Substitutions in a nanobody designed against ribosomal protein L7ae

The target was the 50S ribosomal protein L7ae from Tumebacillus: MNDGRIYNLLGLAMRAGALTAGNDACMSSVRSGKAALAVIASDTGGNAKKKYADKCKHYGVPLVELGTKDSLGHAVGKAQNAILVLTDRGFAHRILQLTGENIGGEAH

The starting binder was a 123-residue nanobody: QVQLVESGGGLAQAGGSLRLSCAASGRTFGTTIMAWFRQPPGKEREFVAAGLEGFGITYYADSVKGRFTISRDNAKNTVYLQMNSLKPEDTAVYYCAASRIISVNLRKRMDYWGQGTQVTVSS

A model of the two together, with the target as the first chain:
Amino acid sequence: MNDGRIYNLLGLAMRAGALTAGNDACMSSVRSGKAALAVIASDTGGNAKKKYADKCKHYGVPLVELGTKDSLGHAVGKAQNAILVLTDRGFAHRILQLTGENIGGEAH
Amino acid sequence: QVQLVESGGGLAQAGGSLRLSCAASGRTFGTTIMAWFRQPPGKEREFVAAGLEGFGITYYADSVKGRFTISRDNAKNTVYLQMNSLKPEDTAVYYCAASRIISVNLRKRMDYWGQGTQVTVSS
């Protein structure tokens, strides 16, 4: 299942210092050009998703929706987390590739 | 605020080729995901291909890998689907779509849809 590999990469990125968590830090990273990829939990509220979609589009940062606040939190050693930013293009590229392997999984 | 217009559909013979175009009017989609879906007769709309502009990443349904190629011309705000080695089962209405958010559930996440263009492949 590609989800397990993605969560492993998030954990590795955290340990490598290539991952930022938390709303203020993630927004700062997107605005400053450090963000290579933003990841938002699927159960995040619509207003927050719109905010990040608008900002990521403005600053040229891809935005991926995956997991839940619970699963993203656990991947980075927290109870919950709505938003993550990857600051390394290598991790970002690999996560995007794995996300693509799951595209179309609900073709019904 | 964005309109997607497909063109290039029509009748083809099995083994033949067609190129579909999707012109986006309005704002440029520099960081959006652009995708093609199709709806075969009597079936639900299914994913065909998608591309992430600026990252060199493309996604394809297994049924079209190696035969179809998605590409993009940012100067024209146009996405293309080159369809080679066409088969009768490729017969469908083809839809262009766009989203600001990348998700494994692309069909649910597409913000904009075109009206579709018919592709018919005869044996």
């Amino acid at each position: 299942m590609n989800d397990g590999r993605i969560y492993n990469l998030l954990g590795l990125a955290m340990r490598a210092g290539a991952l930022t968590a938390g709303n203020d830090a993630c927004m700062s990273s997107v605005r400053s050009g450090k963000a290579a990829l933003a990841v938002i939990a699927s159960d995040t509220g619509g207003n927050a998703k719109k905010k990040y979609a608008d900002k990521c589009k403005h600053y040229g940062v891809p935005l991926v929706e995956l997991g839940t606040k619970d699963s993203l939190g656990h991947a980075v050693g927290k109870a919950q987390n709505a938003i993550l930013v990857l600051t390394d293009r290598g991790f970002a590229h690999r996560i995007l590739q794995l996300t693509g392997e799951n595209i179309g999984g609900e073709a019904h | 605020q964005v309109q997607l217009v497909e063109s290039g559909g029509g009748l083809a013979q099995a083994g033949g080729s067609l190129r579909l175009s999707c012109a986006a009017s309005g704002r440029t989609f520099g960081t959006t995901i652009m995708a093609w879906f199709r709806q075969p007769p009597g079936k639900e709309r299914e994913f065909v291909a998608a591309g992430l502009e600026g990252f060199g990443i493309t996604y394809y349904a297994d049924s079209v890998k190696g035969r179809f190629t998605i590409s993009r011309d940012n100067a024209k705000n146009t996405v293309y689907l080159q369809m080679n080695s066409l088969k009768p089962e490729d017969t469908a209405v083809y839809y262009c779509a766009a989203s600001r958010i990348i998700s494994v559930n692309l069909r649910k996440r597409m913000d904009y849809w075109g009206q579709g263009t018919q592709v018919t492949v005869s044996s």

The site comprised the target helix bearing K49, A53, D54 and K57, the strand from L63 to E65, and the helix bearing R89, H93 and L96, with their adjoining loops. The binder's CDR3 ran along the strand, CDR2 covered the L96 helix, and CDR1 lay near K57 and G60. Numbering is sequential along each chain, not by an antibody scheme. All structures, and all judgments of whether binding rose, fell or held, were computed rather than measured.

The first variant combined T28D, I57N, I101F and R109K. T28 had grazed target K57, I57 lay against H93 and L96, I101 against A53, L63 and E65, and R109 formed a salt bridge with E65. With these substitutions, the binder was expected to bind less tightly. The pose shifted: F101 reached target I40 and K49, N57 only brushed its helix, and D28 and K109 held nothing. Lost packing and the missing salt bridge may both have mattered.

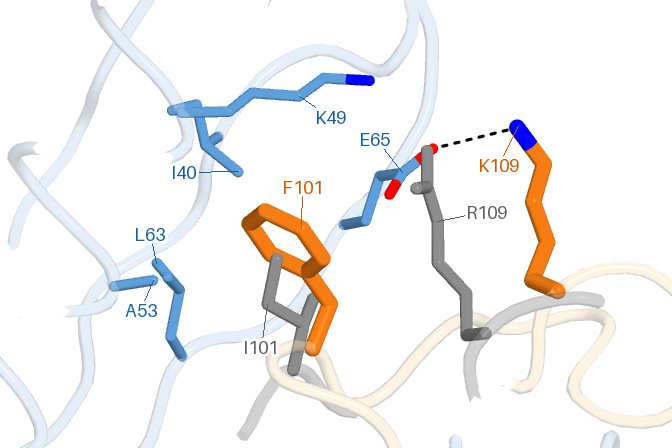
I101F and R109K near target I40, K49, A53, L63 and E65, with old side chains gray, new ones orange and target residues blue. Each close-up shows one of several predicted models, with close polar atoms joined by dashes; the text counts only contacts that most of the models share.

Next came T31S and R100G. T31 touched target G60, while R100 lay along A53 and K57 and paired with D54. Predicted recognition of the target was intact, but the starting sequence remained the working design. S31 added target V61 and G100 merely grazed L63, so the salt bridge was either dispensable or compensated.

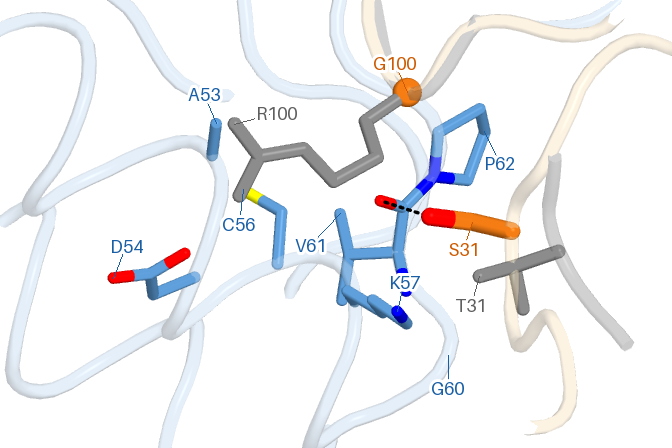
T31S and R100G with target A53, D54, K57, G60 and V61.

T28E and R109Q revisited the slight contact with target K57 and the salt bridge to E65. Modelled binding worsened. E28 gained a salt bridge and backbone hydrogen bond to K57, but Q109 scarcely reached E65, suggesting that the new pairing could not replace the old.

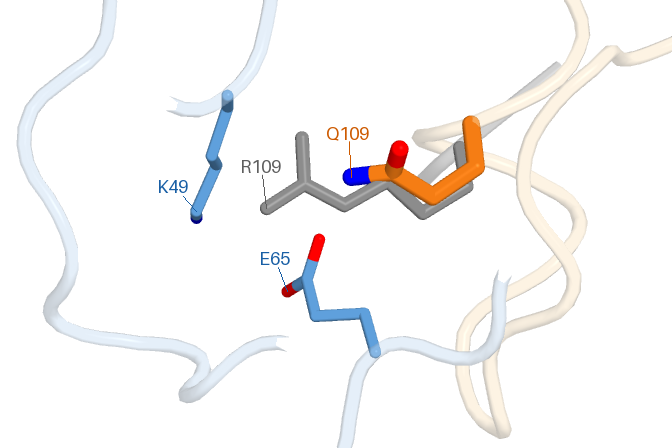
R109Q beside target K49 and E65.

T31S returned with I57L, V104A and N105R. T31 and I57 had their original contacts, V104 touched target N102 and bonded to the G104 backbone, and N105 had no steady partner. This variant showed improved predicted binding and became the working design. L57 extended to target Q97 and S31 to V61, while A104 lost the backbone bond and R105 stayed free. Broader packing may have helped, though no substitution could be credited alone.

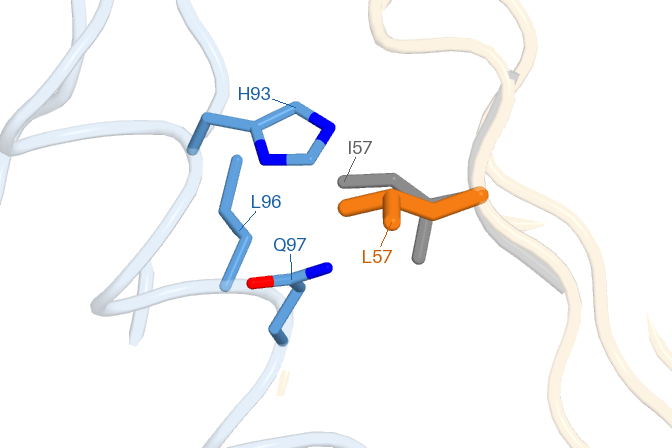
I57L against target H93, L96 and Q97.

G54R, L57I, S103A and R109E followed. G54's backbone had bonded to target R89, L57 lay on the neighboring helix, and S103 and R109 both engaged E65. If these were made, binding would probably be severely compromised. No reliable placement emerged. Plausibly, R54 faced repulsion from target R89 and E109 from E65, while A103 lacked a hydroxyl to donate.

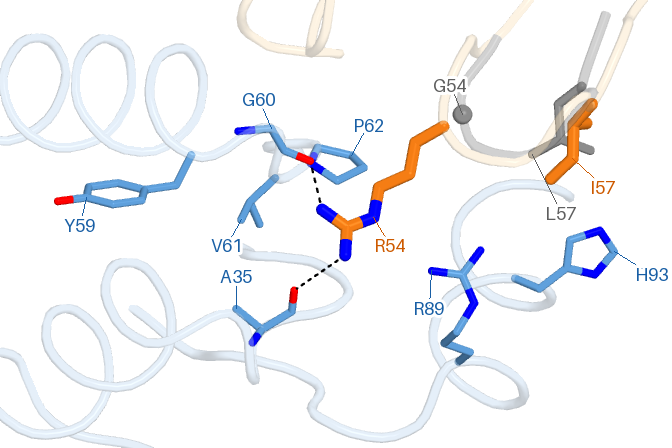
L57I and G54R near target P62, R89 and H93.

I101D alone replaced the side chain resting on target A53, L63 and E65. The binder was expected to bind far less tightly, and could not be docked convincingly. Aspartate probably brought a poorly solvated charge into a largely nonpolar patch, next to another carboxylate.

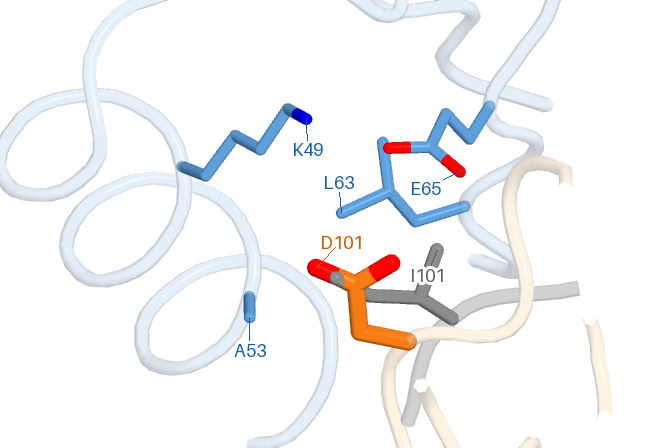
I101D, laid onto the earlier design's pose, with target K49, A53, L63 and E65.

L52S, I101P, I102F and S103W came together. L52 had touched target L96, and residues 101 to 103 lined the strand, with I102 making backbone hydrogen bonds to L63 and E65. Predicted recognition was much poorer, and the complex was uncertain. Proline and the bulky rings may have disrupted the strand pairing.

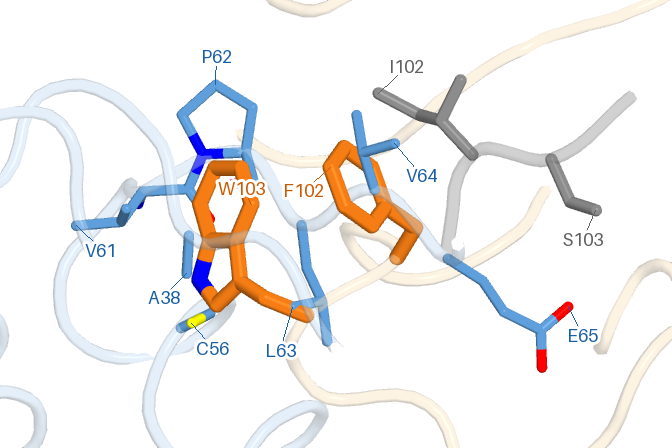
I102F and S103W, laid onto the earlier design's pose, near target L63, V64 and E65.

Another variant carried L57V, Y59F, R100F and I101L. L57 had spanned target H93, L96 and Q97, Y59 bonded to the L96 backbone, R100 paired with D54, and I101 touched A53 and the strand. Computed binding worsened greatly. V57 kept only Q97, F59 lost the hydrogen bond, F100 kept only K57, and L101 left A53. These conservative-looking losses in fit probably accumulated, together with the lost salt bridge.

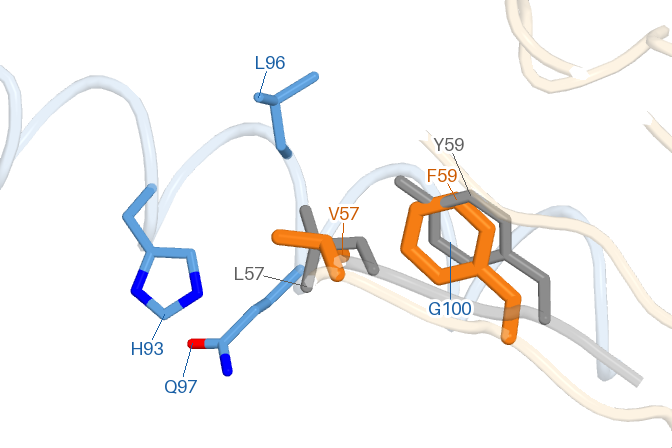
Y59F and L57V with target H93, L96, Q97 and G100.

S31I, Y59R, R100V and L106Y altered residues touching, respectively, target G60 and V61, L96 and G100, the D54 helix, and I103. The variant showed sharply reduced predicted binding. Without a trustworthy model of the complex, the cause could not be assigned.

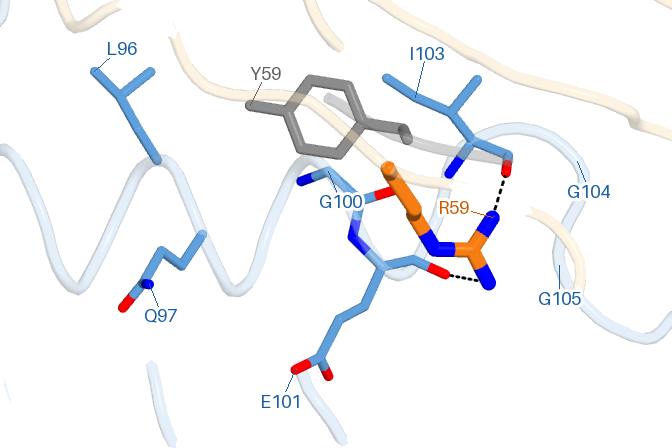
Y59R near target L96, G100 and I103.

L57Y and S103H changed the leucine on the target's L96 helix and the serine bonded to E65. If both were made, binding would probably be compromised. Y57 bonded to H93 but left Q97, and H103 touched E65 without bonding. The pose shifted and CDR2 lost target R89, perhaps to accommodate the larger rings.

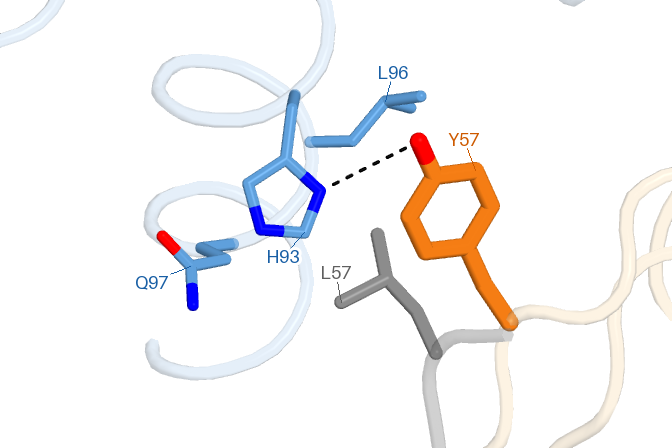
L57Y against target H93, L96 and Q97.

F55Y added a hydroxyl to the ring nestled among target P62, R89, A92, H93 and L96. With it, the binder was expected to bind more tightly, and it joined the working design. Y55 kept that packing and hydrogen-bonded to the target A36 backbone, a plausible source of the gain.

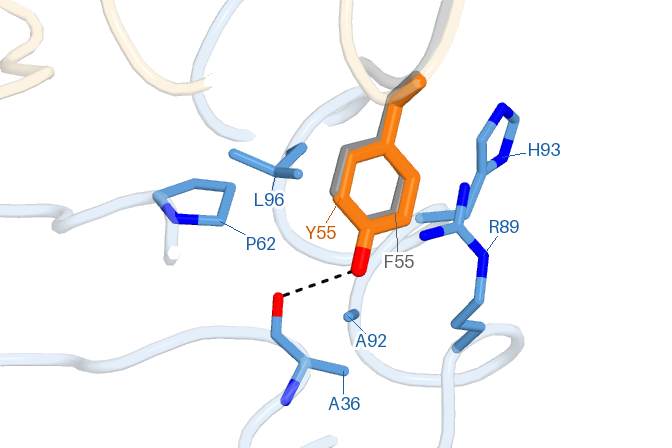
F55Y among target A36, P62, R89, A92, H93 and L96.

E53W replaced a CDR2 residue with no steady target contact. Predicted recognition was intact, and the substitution was not kept. Tryptophan likewise found no partner, presumably lying out of reach.

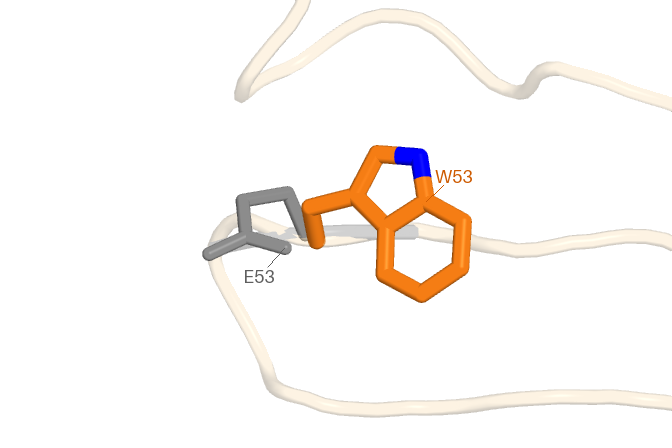
E53W, with no target residue close enough to be drawn.

S31E changed a serine then touching target G60, V61 and P62. Modelled binding held, and the working design kept serine. E31 gave up those contacts, suggesting that they contributed little.

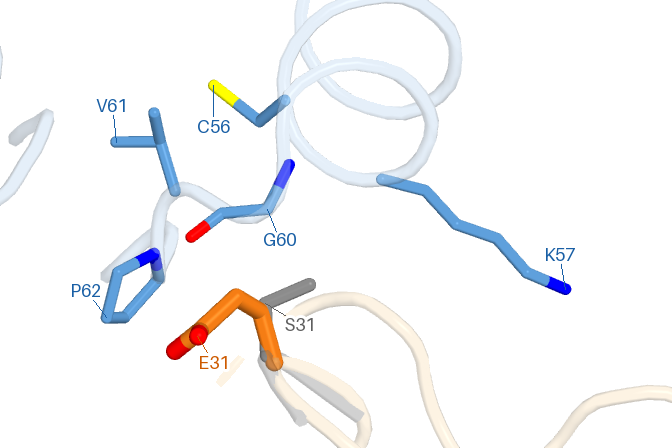
S31E near target K57, G60, V61 and P62.

T32I and G54A changed a threonine without a steady partner and the glycine bonded to target R89. This variant showed improved predicted binding, and both were carried forward. I32 settled against target K57, and A54 kept the backbone bond. Packing on the lysine's aliphatic stem or a stiffer CDR2 could have been responsible.

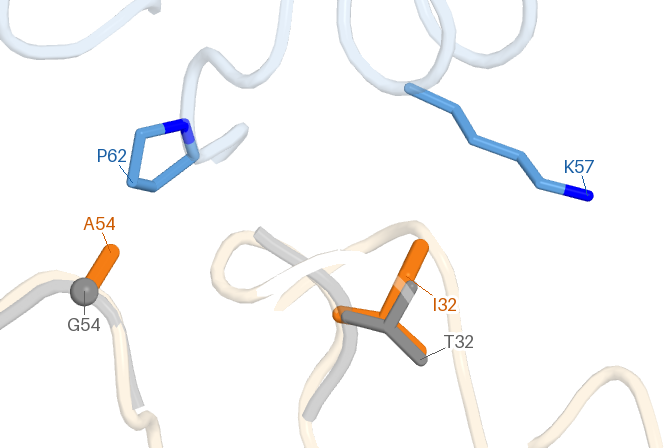
G54A and T32I with target K57 and P62.

M110V concerned a CDR3 residue that made no lasting target contact. If it were made, binding would probably be improved, so it entered the working design. V110 made none either, and the contacts did not explain the gain.

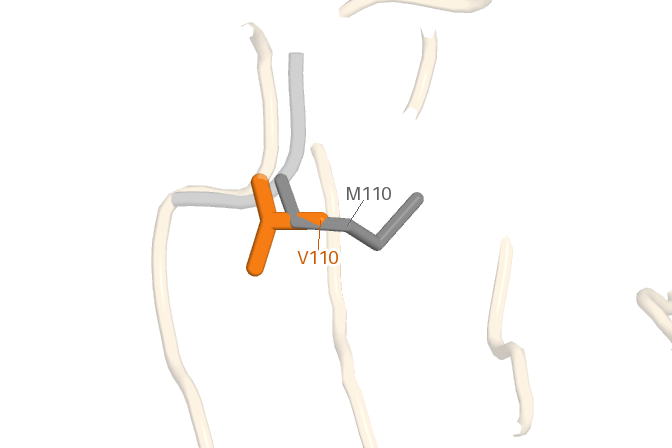
M110V, with no target residue near enough to be drawn.

L52M was paired with I101D, replacing residues that touched target P62 and L96, and A53, L63 and E65, respectively. The binder was expected to bind far less tightly, with no dependable pose. Aspartate alone had done as much earlier, so methionine could not be judged.

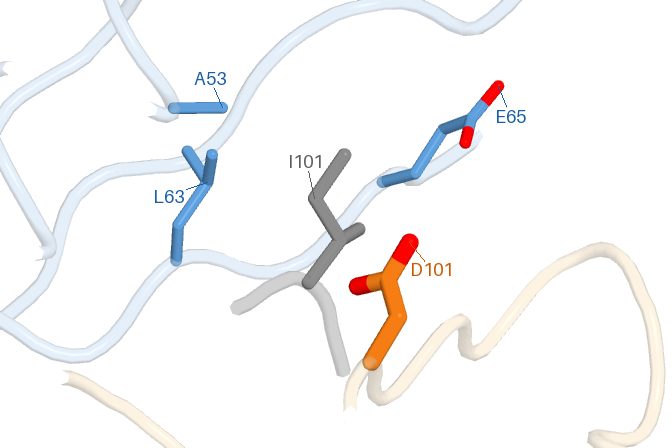
I101D beside target A53, L63 and E65.

Y55F removed the hydroxyl bonded to the target A36 backbone. Predicted recognition was essentially intact, though the working design retained tyrosine. F55 lost the bond but kept all the packing, so the hydroxyl's earlier benefit seemed modest or dependent on context.

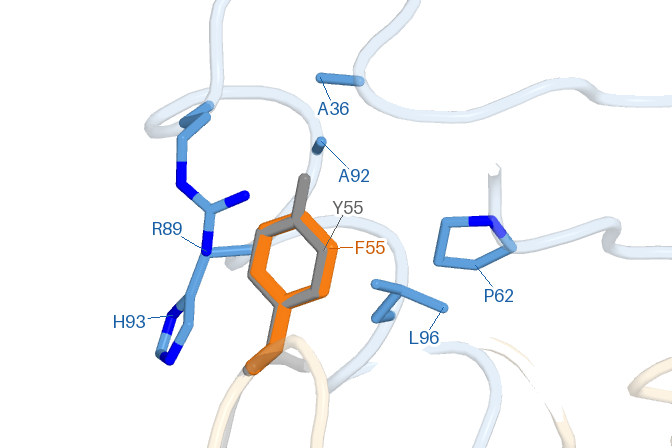
Y55F among target A36, P62, R89, A92, H93 and L96.

Y59G and S103N replaced the tyrosine engaging target L96, G100 and I103, and the serine bonded to E65. Computed binding worsened. N103 bonded to both the side chain and backbone of E65, but G59 touched nothing, and binder F29 and A104 lost their holds on target K57 and G104. Removing the tyrosine was the likelier cause.

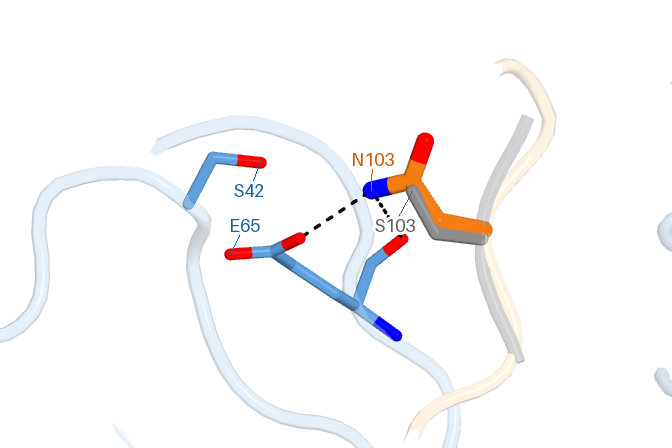
S103N with target S42 and E65.

The best design overall was the one completed by M110V, which also carried T31S, T32I, G54A, F55Y, I57L, V104A and N105R. It had a confidently modelled interface and was predicted to bind far better than the starting nanobody.

Its sequence was: QVQLVESGGGLAQAGGSLRLSCAASGRTFGSIIMAWFRQPPGKEREFVAAGLEAYGLTYYADSVKGRFTISRDNAKNTVYLQMNSLKPEDTAVYYCAASRIISARLRKRVDYWGQGTQVTVSS

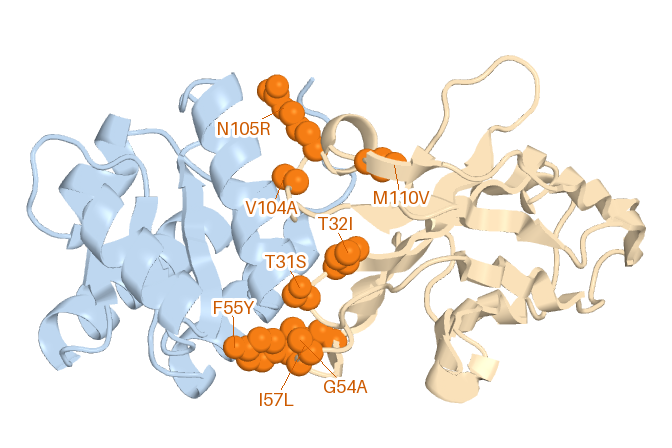
The whole final complex, with the target pale blue, the binder pale orange and side chains that differ from the start as orange spheres.

The predictions favored a CDR3 paired through the I102 backbone with target L63 and E65. Beside it, they favored isoleucine at binder position 101, a compact hydrogen-bond donor at 103 and arginine at 109 facing E65. On the target's L96 helix, they favored an aromatic ring at binder 55, leucine at 57 and tyrosine at 59, with a small residue at 54 near R89. Isoleucine at 32 and valine at 110 accompanied gains, while positions 31 and 53 tolerated change.

The clearest thing to avoid was aspartate at binder 101. Bulky residues at 102 and 103, loss of Y59 and replacement of R109 also accompanied poorer predicted binding, though only in combination with other substitutions. Added polar contacts did not rescue variants that surrendered this core.